The target was DNA polymerase III subunit chi from Neisseriales.

Target sequence: MTQIDFYHHVADPAGFACRLAATVIRHGERLTVLLADEAALAGFDTRLWSFPPQGFVPHVRLDDPLAAETPVLLTTALPATPVTGVLLNLSLGEPANFTAYPRILEIVGEDDAQLARARDVARAYKRAGLDTTYHDMAGR

Starting nanobody, numbered sequentially rather than by an antibody scheme: QLQLVESGGGLVQAGGSLRLSCTASGSADYMGWFRQGPGKEREFVAYIRVSSGSAYYADSVKGRFTISRDNAKNTLYLQMNSLKSEDTAVYYCAAVRRADKYILVWGKGTRVTVSS

Computed backbone of the complex, before any changes:
Amino acid sequence: MTQIDFYHHVADPAGFACRLAATVIRHGERLTVLLADEAALAGFDTRLWSFPPQGFVPHVRLDDPLAAETPVLLTTALPATPVTGVLLNLSLGEPANFTAYPRILEIVGEDDAQLARARDVARAYKRAGLDTTYHDMAGR
Amino acid sequence: QLQLVESGGGLVQAGGSLRLSCTASGSADYMGWFRQGPGKEREFVAYIRVSSGSAYYADSVKGRFTISRDNAKNTLYLQMNSLKSEDTAVYYCAAVRRADKYILVWGKGTRVTVSS
Repeated sequence: MTQIDFYHHVADPAGFACRLAATVIRHGERLTVLLADEAALAGFDTRLWSFPPQGFVPHVRLDDPLAAETPVLLTTALPATPVTGVLLNLSLGEPANFTAYPRILEIVGEDDAQLARARDVARAYKRAGLDTTYHDMAGR
Repeated sequence: QLQLVESGGGLVQAGGSLRLSCTASGSADYMGWFRQGPGKEREFVAYIRVSSGSAYYADSVKGRFTISRDNAKNTLYLQMNSLKSEDTAVYYCAAVRRADKYILVWGKGTRVTVSS
């Protein structure tokens, strides 16, 4: 059954996402990052090369020829056949076919728009009968 | 543990070429080059997947720099052509291993100065 982890009260969602990517691959997992659009993907791609400051997180786009050899994959659209590993959802809503993924990570920033989005996404997970775990990142 | 030693840095005129080397004391799954210019944050240059030799480059160096590896010598290379003043930086070799859960190892760096 899909495991949902919400990290909320996050002051810097983009920076936290980069640290999560580094952590996931350190635990031997592959990570797919779903971004809202091409601009968001380009911004995250660039930041992940320089953040965490002493990190080296190999990553390419999901459609890159190197994708099968790369631990972190970036996309704006999930394929019909689910990719293996952990899914980090940085898009505007719940991922398509989300019950096909063993684990989904959600990040919730502090502004009202992000809180509203998070409530909508959490509602979709609850309607699907999924257990969610909340991690309070305040002061972190 | 895994050690990385860079060499080949130096002073070169704009438009010139330079080849950097990085010798690893053991195997790695991914190896790459990063650089840090004066007053700037460290930035990605290129990486290679050791097992396949497949390479990926930052847009700022595509077509000018080539990353390669001699597997027998555990040595990573960066061939830098058509050098520009903005390529002036300390260049760092980096490596990660899946067996070490992608724990990152850095070299001490080698300085490249491009004069106009």

All structures and binding outcomes here were computed, and none was measured.

## Variant 1: G32H and Y102E

Predicted affinity fell with G32H and Y102E, so the starting nanobody remained the working design. Binder G32 had grazed target F56, while binder Y102 lay against target I25 and P71. The variant could not be placed reliably. Crowding at position 32 and the loss of an aromatic ring at 102 were both plausible causes.

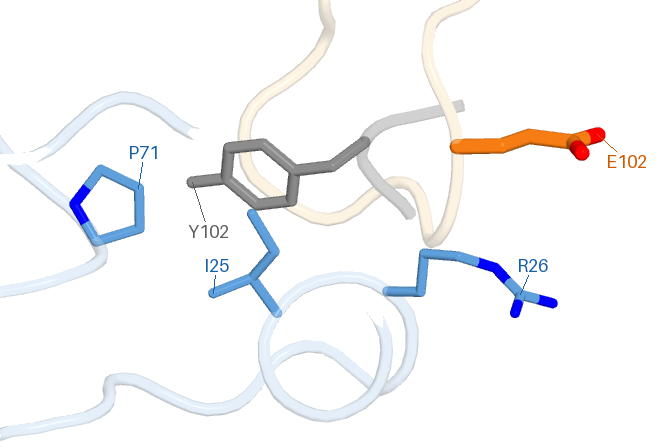
Y102E, overlaid on the earlier pose, with the old side chain gray, the new one orange and target I25, R26 and P71 blue. The close-ups each come from a single predicted structure, whose polar contacts are dashed; the text counts only contacts that most of the models share.

## Variant 2: A94E and K101E

Swapping in two glutamates, A94E and K101E, sent computed binding down. Binder A94 had touched target F56, and binder K101 had leaned on target R26. No dependable pose emerged. A charge beside the nonpolar phenylalanine may have been costly, though neither swap was tested alone.

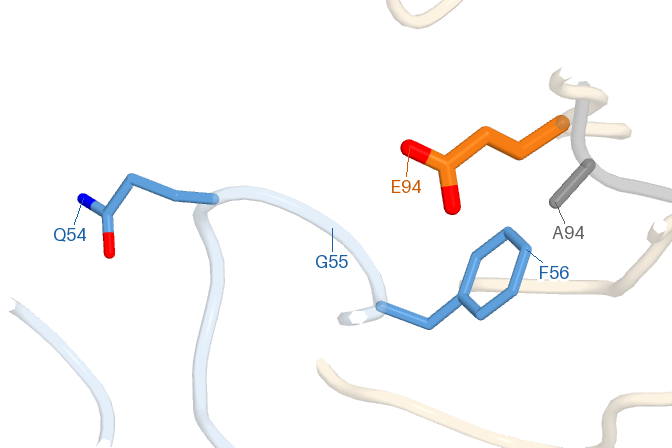
A94E beside target Q54, G55 and F56.

## Variant 3: Y30L

The single swap Y30L underperformed in silico. This tyrosine, in the binder's CDR1 loop, had covered target F56, P58 and P71 and hydrogen-bonded to the backbone of target E69. The new pose was uncertain, but a shorter, branched leucine probably could not span the same surface as a flat ring.

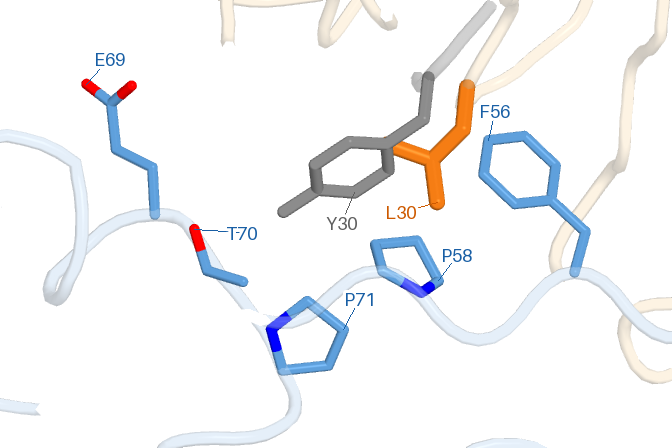
Y30L with target F56, P58, E69, T70 and P71.

## Variant 4: S51G and R98Y

With S51G and R98Y, predicted affinity rose sharply, and both swaps entered the working design. Binder position 51 had no lasting contact before or after. In the CDR3 loop, R98 had none either, but Y98 settled against target I25 and P71. Nearby, binder Y102 traded target P71 for R26, which binder K101 released. Covering a nonpolar patch with the new ring was the likeliest benefit, although the glycine may have contributed.

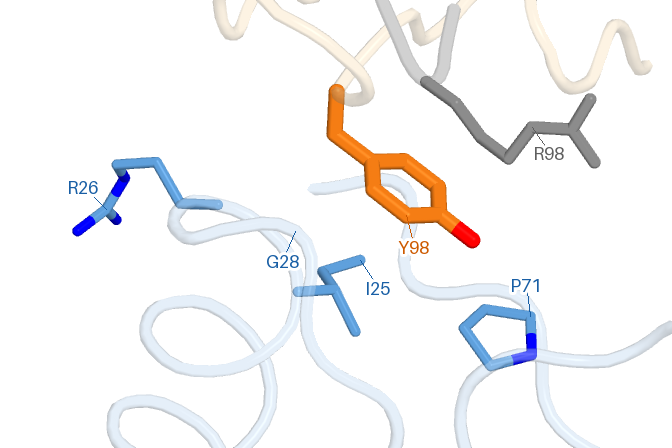
R98Y with target I25, R26, G28 and P71.

## Variant 5: G32K

Computed binding went down steeply with G32K. Where glycine had only brushed target F56, lysine hydrogen-bonded to the backbone of target P52, P53 and G55. The nanobody shifted, separating binder F34 and A94 from target F56, and binder Y56 from target W49. The new bonds apparently could not repay the disrupted packing.

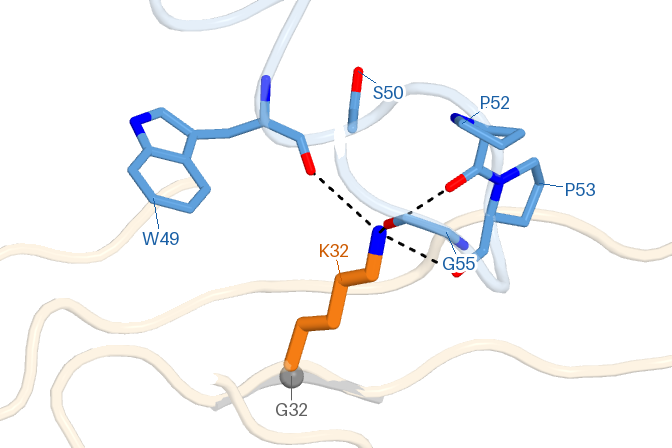
G32K, with the old binder overlaid on the new pose, near target W49, S50, P52, P53 and G55.

## Variant 6: Y98K and K101D

The pair Y98K and K101D lowered predicted affinity. Binder K98 kept none of the tyrosine's hold on target I25 and P71. At binder position 101, previously without a stable partner, aspartate just reached target R26. The missing ring seemed the more likely cause.

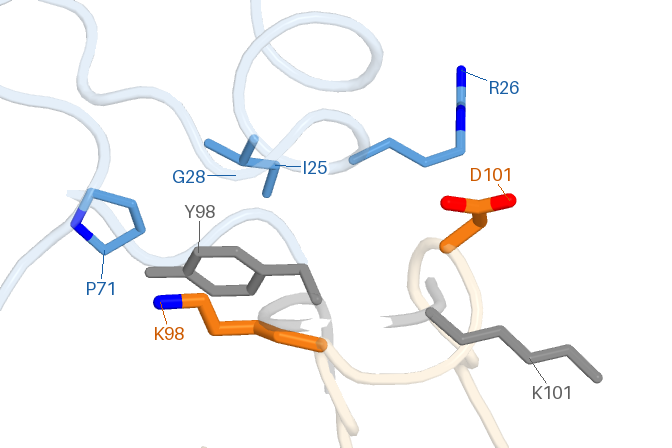
Y98K and K101D with target I25, R26, G28 and P71.

## Variant 7: A55P and Y98K

A variant combining A55P with Y98K underperformed in silico. Binder position 55 skimmed target L66 either way, while position 98 again let go of target I25 and P71. Binder K101 and Y102 resumed their starting contacts, and binder W106 lost target Q54. Two setbacks sharing Y98K suggested that the tyrosine mattered, without isolating it.

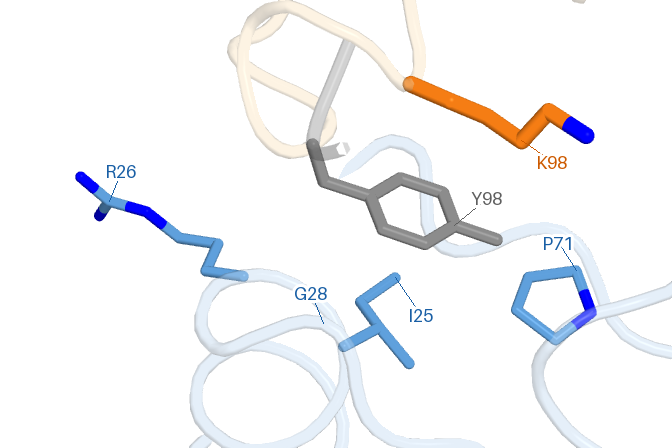
Y98K near target I25, R26, G28 and P71.

## Variant 8: S52K and A95W

S52K and A95W left computed binding about level, and neither was kept. At binder position 52, a hydrogen bond to target E69 became a salt bridge with some packing. Binder W95 lost alanine's faint contact with target F56, while binder R42 gained a hydrogen bond to the backbone of target W49. Salt bridges often add little, because both charges must shed water to pair.

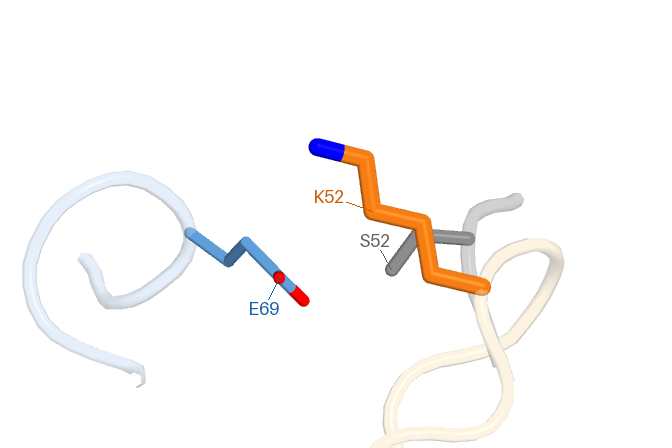
S52K beside target E69.

## Variant 9: Y56Q

On its own, Y56Q made predicted affinity fall. Binder Y56, just past the CDR2 loop, had rested on target W49, V60 and L66, whereas glutamine found no consistent partner. A new hydrogen bond from binder Y102 to the backbone of target F56 did not compensate. This hydrophobic patch appeared to need nonpolar cover.

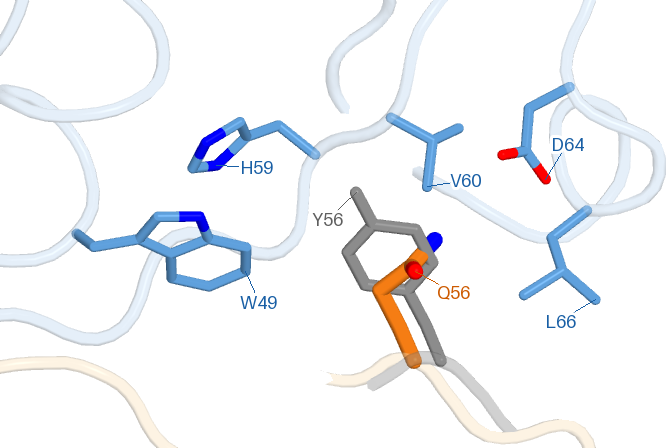
Y56Q with target W49, H59, V60, D64 and L66.

## Variant 10: K101D and L104N

Computed binding went up with K101D and L104N, and both were carried forward. Neither residue at binder position 101 held on to the target. Binder L104 had lain against target G55 and F56; asparagine kept the glycine contact and hydrogen-bonded to the phenylalanine's backbone. Binder V96 also gained packing with target P58, and binder W106 with target F56. An amide may suit this loop's available backbone, though the charge reversal could also have helped.

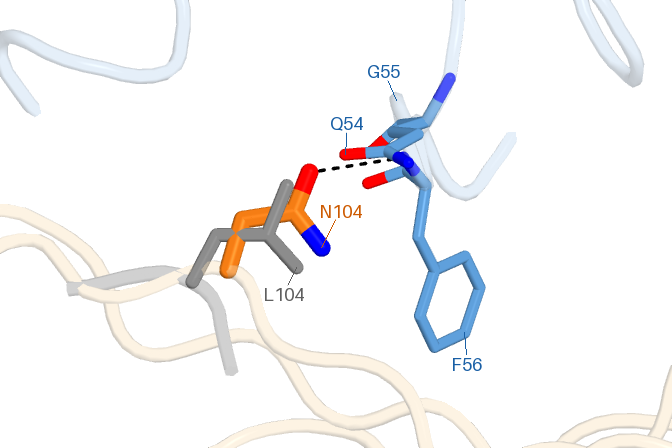
L104N beside target Q54, G55 and F56.

## Variant 11: Y56L and Y102W

Predicted affinity hardly moved with Y56L and Y102W, so the working design stood. Binder L56 still covered target W49, V60 and L66, and binder W102 still lay against target R26. A hydrogen bond between binder Y47 and target T70 disappeared. Set beside the glutamine result, this suggested that binder position 56 needed hydrophobic bulk more than a ring.

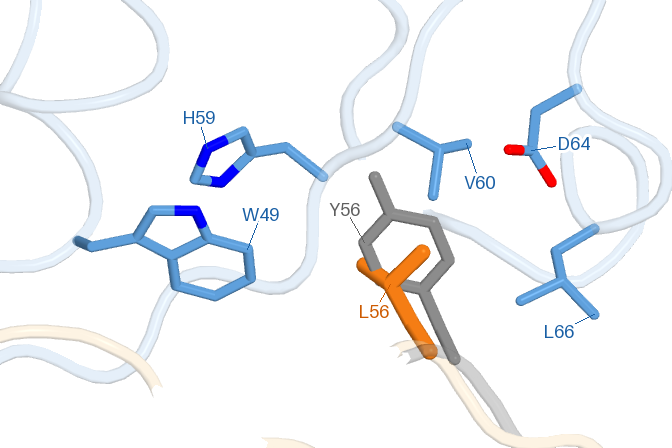
Y56L with target W49, H59, V60, D64 and L66.

## Variant 12: G32L and A55M

Together, G32L and A55M underperformed in silico by a wide margin. Binder M55, like alanine, scarcely met target L66. Binder L32 pressed against target F56, but binder Y30 and Y47 both lost that residue, and Y47 also lost target P58. Every variant enlarging binder G32 had fared worse, suggesting that glycine left room for the target's ring.

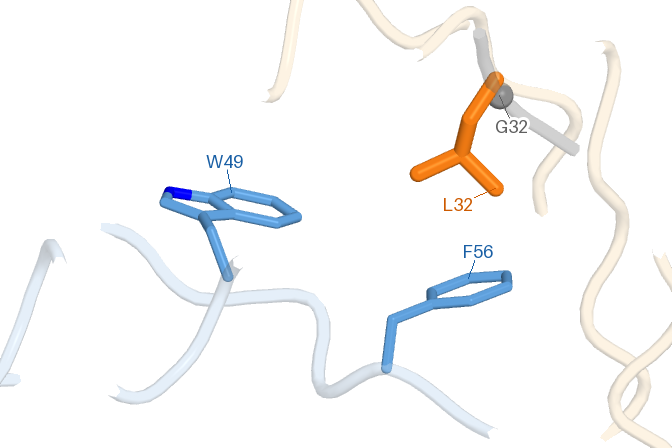
G32L beside target W49 and F56.

## Variant 13: R49I

R49I raised predicted affinity and joined the working design. Binder R49, in CDR2, had formed a salt bridge with target E69 at the start, but by now hardly reached it. Isoleucine nestled against target L66 and E69, although binder S54 lost its hydrogen bond to that glutamate. Compact nonpolar packing seemed to be worth more than a loosely engaged charge.

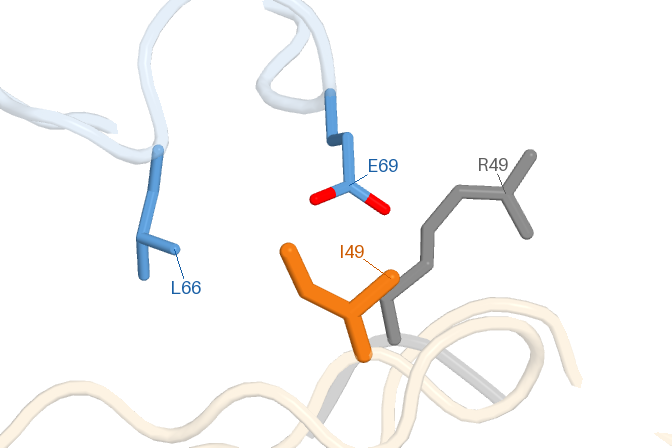
R49I with target L66 and E69.

## Variant 14: Y47Q and I49N

After Y47Q and I49N, computed binding was essentially unchanged, and the pair was set aside. Binder Q47 retained target F56 and P58 but lost W49. Binder N49 gave up target L66 and added a hydrogen bond to E69. Binder S54 engaged both of those residues, and binder A99 formed a backbone hydrogen bond with target R26. These gains may have balanced the lost packing.

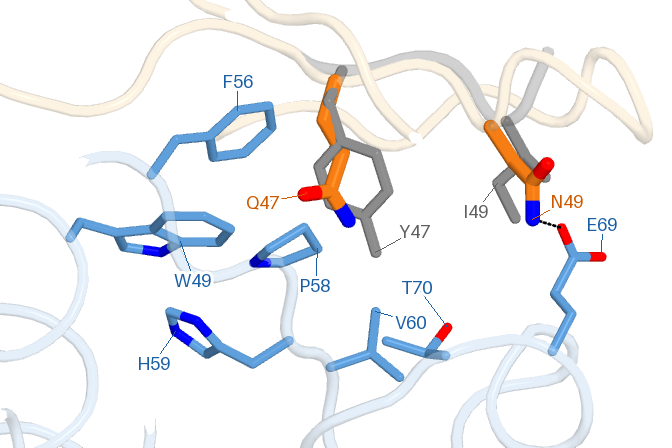
Y47Q and I49N with target W49, F56, P58, H59, V60, E69 and T70.

## Variant 15: Y30F and R97K

The variant with Y30F and R97K roughly matched the working design in silico and was not adopted. Binder F30 preserved the contacts with target F56, P58 and P71, but lacked the hydroxyl that had bonded to the backbone of target E69. Binder position 97 stayed unengaged. Given the earlier leucine result, the ring appeared to matter more than the hydrogen bond.

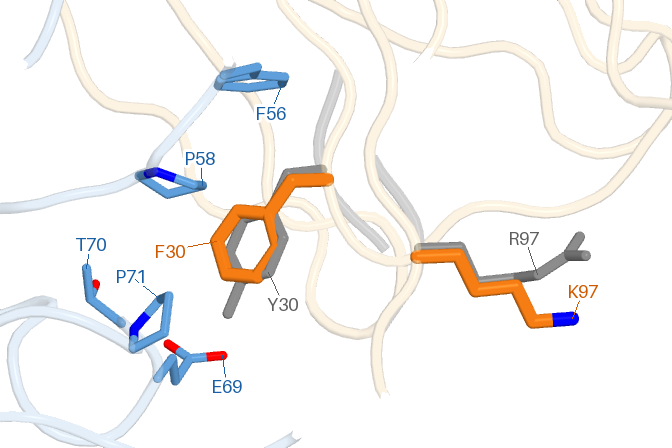
Y30F and R97K with target F56, P58, E69, T70 and P71.

## Variant 16: Y47Q and S52D

Pairing Y47Q with S52D brought predicted affinity down. Binder Q47 held target F56 but lost W49 and P58. Binder D52 replaced a hydrogen bond to target E69 with a nearby negative charge. Since Y47Q had been tolerated in another pairing, repulsion was a reasonable suspect, alongside the thinner packing.

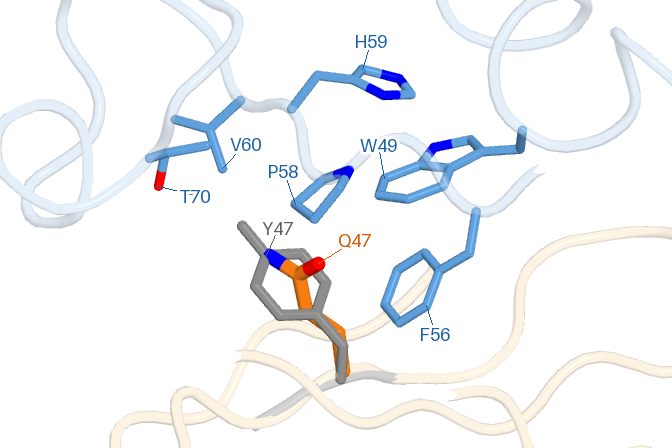
Y47Q with target W49, F56, P58, H59, V60 and T70.

## Variant 17: Y47R and S54N

With Y47R and S54N, computed binding dropped a long way. Binder R47 kept target F56 and hydrogen-bonded to T70, but lost W49 and P58. Binder N54 engaged target L66 and E69 more closely than serine had, while binder W106 lost its bond to target Q54 and its contact with F56. A charge among these nonpolar residues probably unsettled the interface, though the two swaps were not separated.

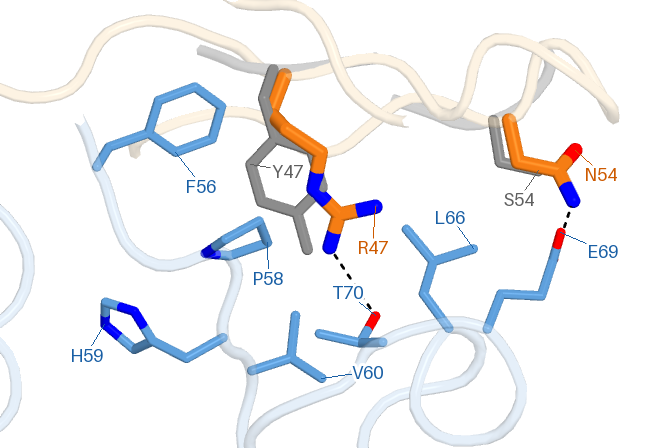
Y47R and S54N with target F56, P58, H59, V60, L66, E69 and T70.

## What the predictions favor

The best design came from variant 13 and carried R49I, S51G, R98Y, K101D and L104N. It far outperformed the start in silico, and its interface was modelled with confidence.

Final sequence: QLQLVESGGGLVQAGGSLRLSCTASGSADYMGWFRQGPGKEREFVAYIIVGSGSAYYADSVKGRFTISRDNAKNTLYLQMNSLKSEDTAVYYCAAVRYADDYINVWGKGTRVTVSS

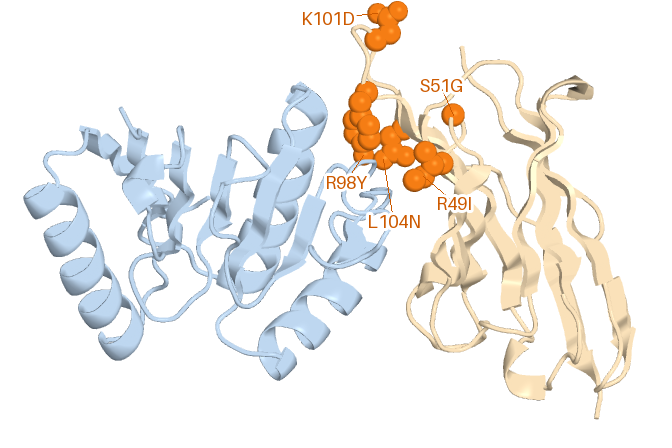
The final complex, with the target pale blue, the binder pale orange and side chains that differ from the start as orange spheres.

The predictions favored surrounding target loop residue F56 with binder Y30, F34, Y47, A94, V96 and W106, with an aromatic ring at position 30 and glycine leaving space at 32. They also favored a hydrophobic binder residue 56 over target W49, V60 and L66, and isoleucine over arginine at binder position 49. Aromatic binder residues 98 and 102 suited the helical target residues I25 and R26.

Polar groups fitted where they had partners: binder S52 with target E69, and binder R42, N104 and W106 with the target's backbone. The changes to avoid, some inferred only from paired swaps, were bulk at binder position 32, lysine at 98, glutamine at 56, charges at 47 or 94, and an acid at 52 facing target E69.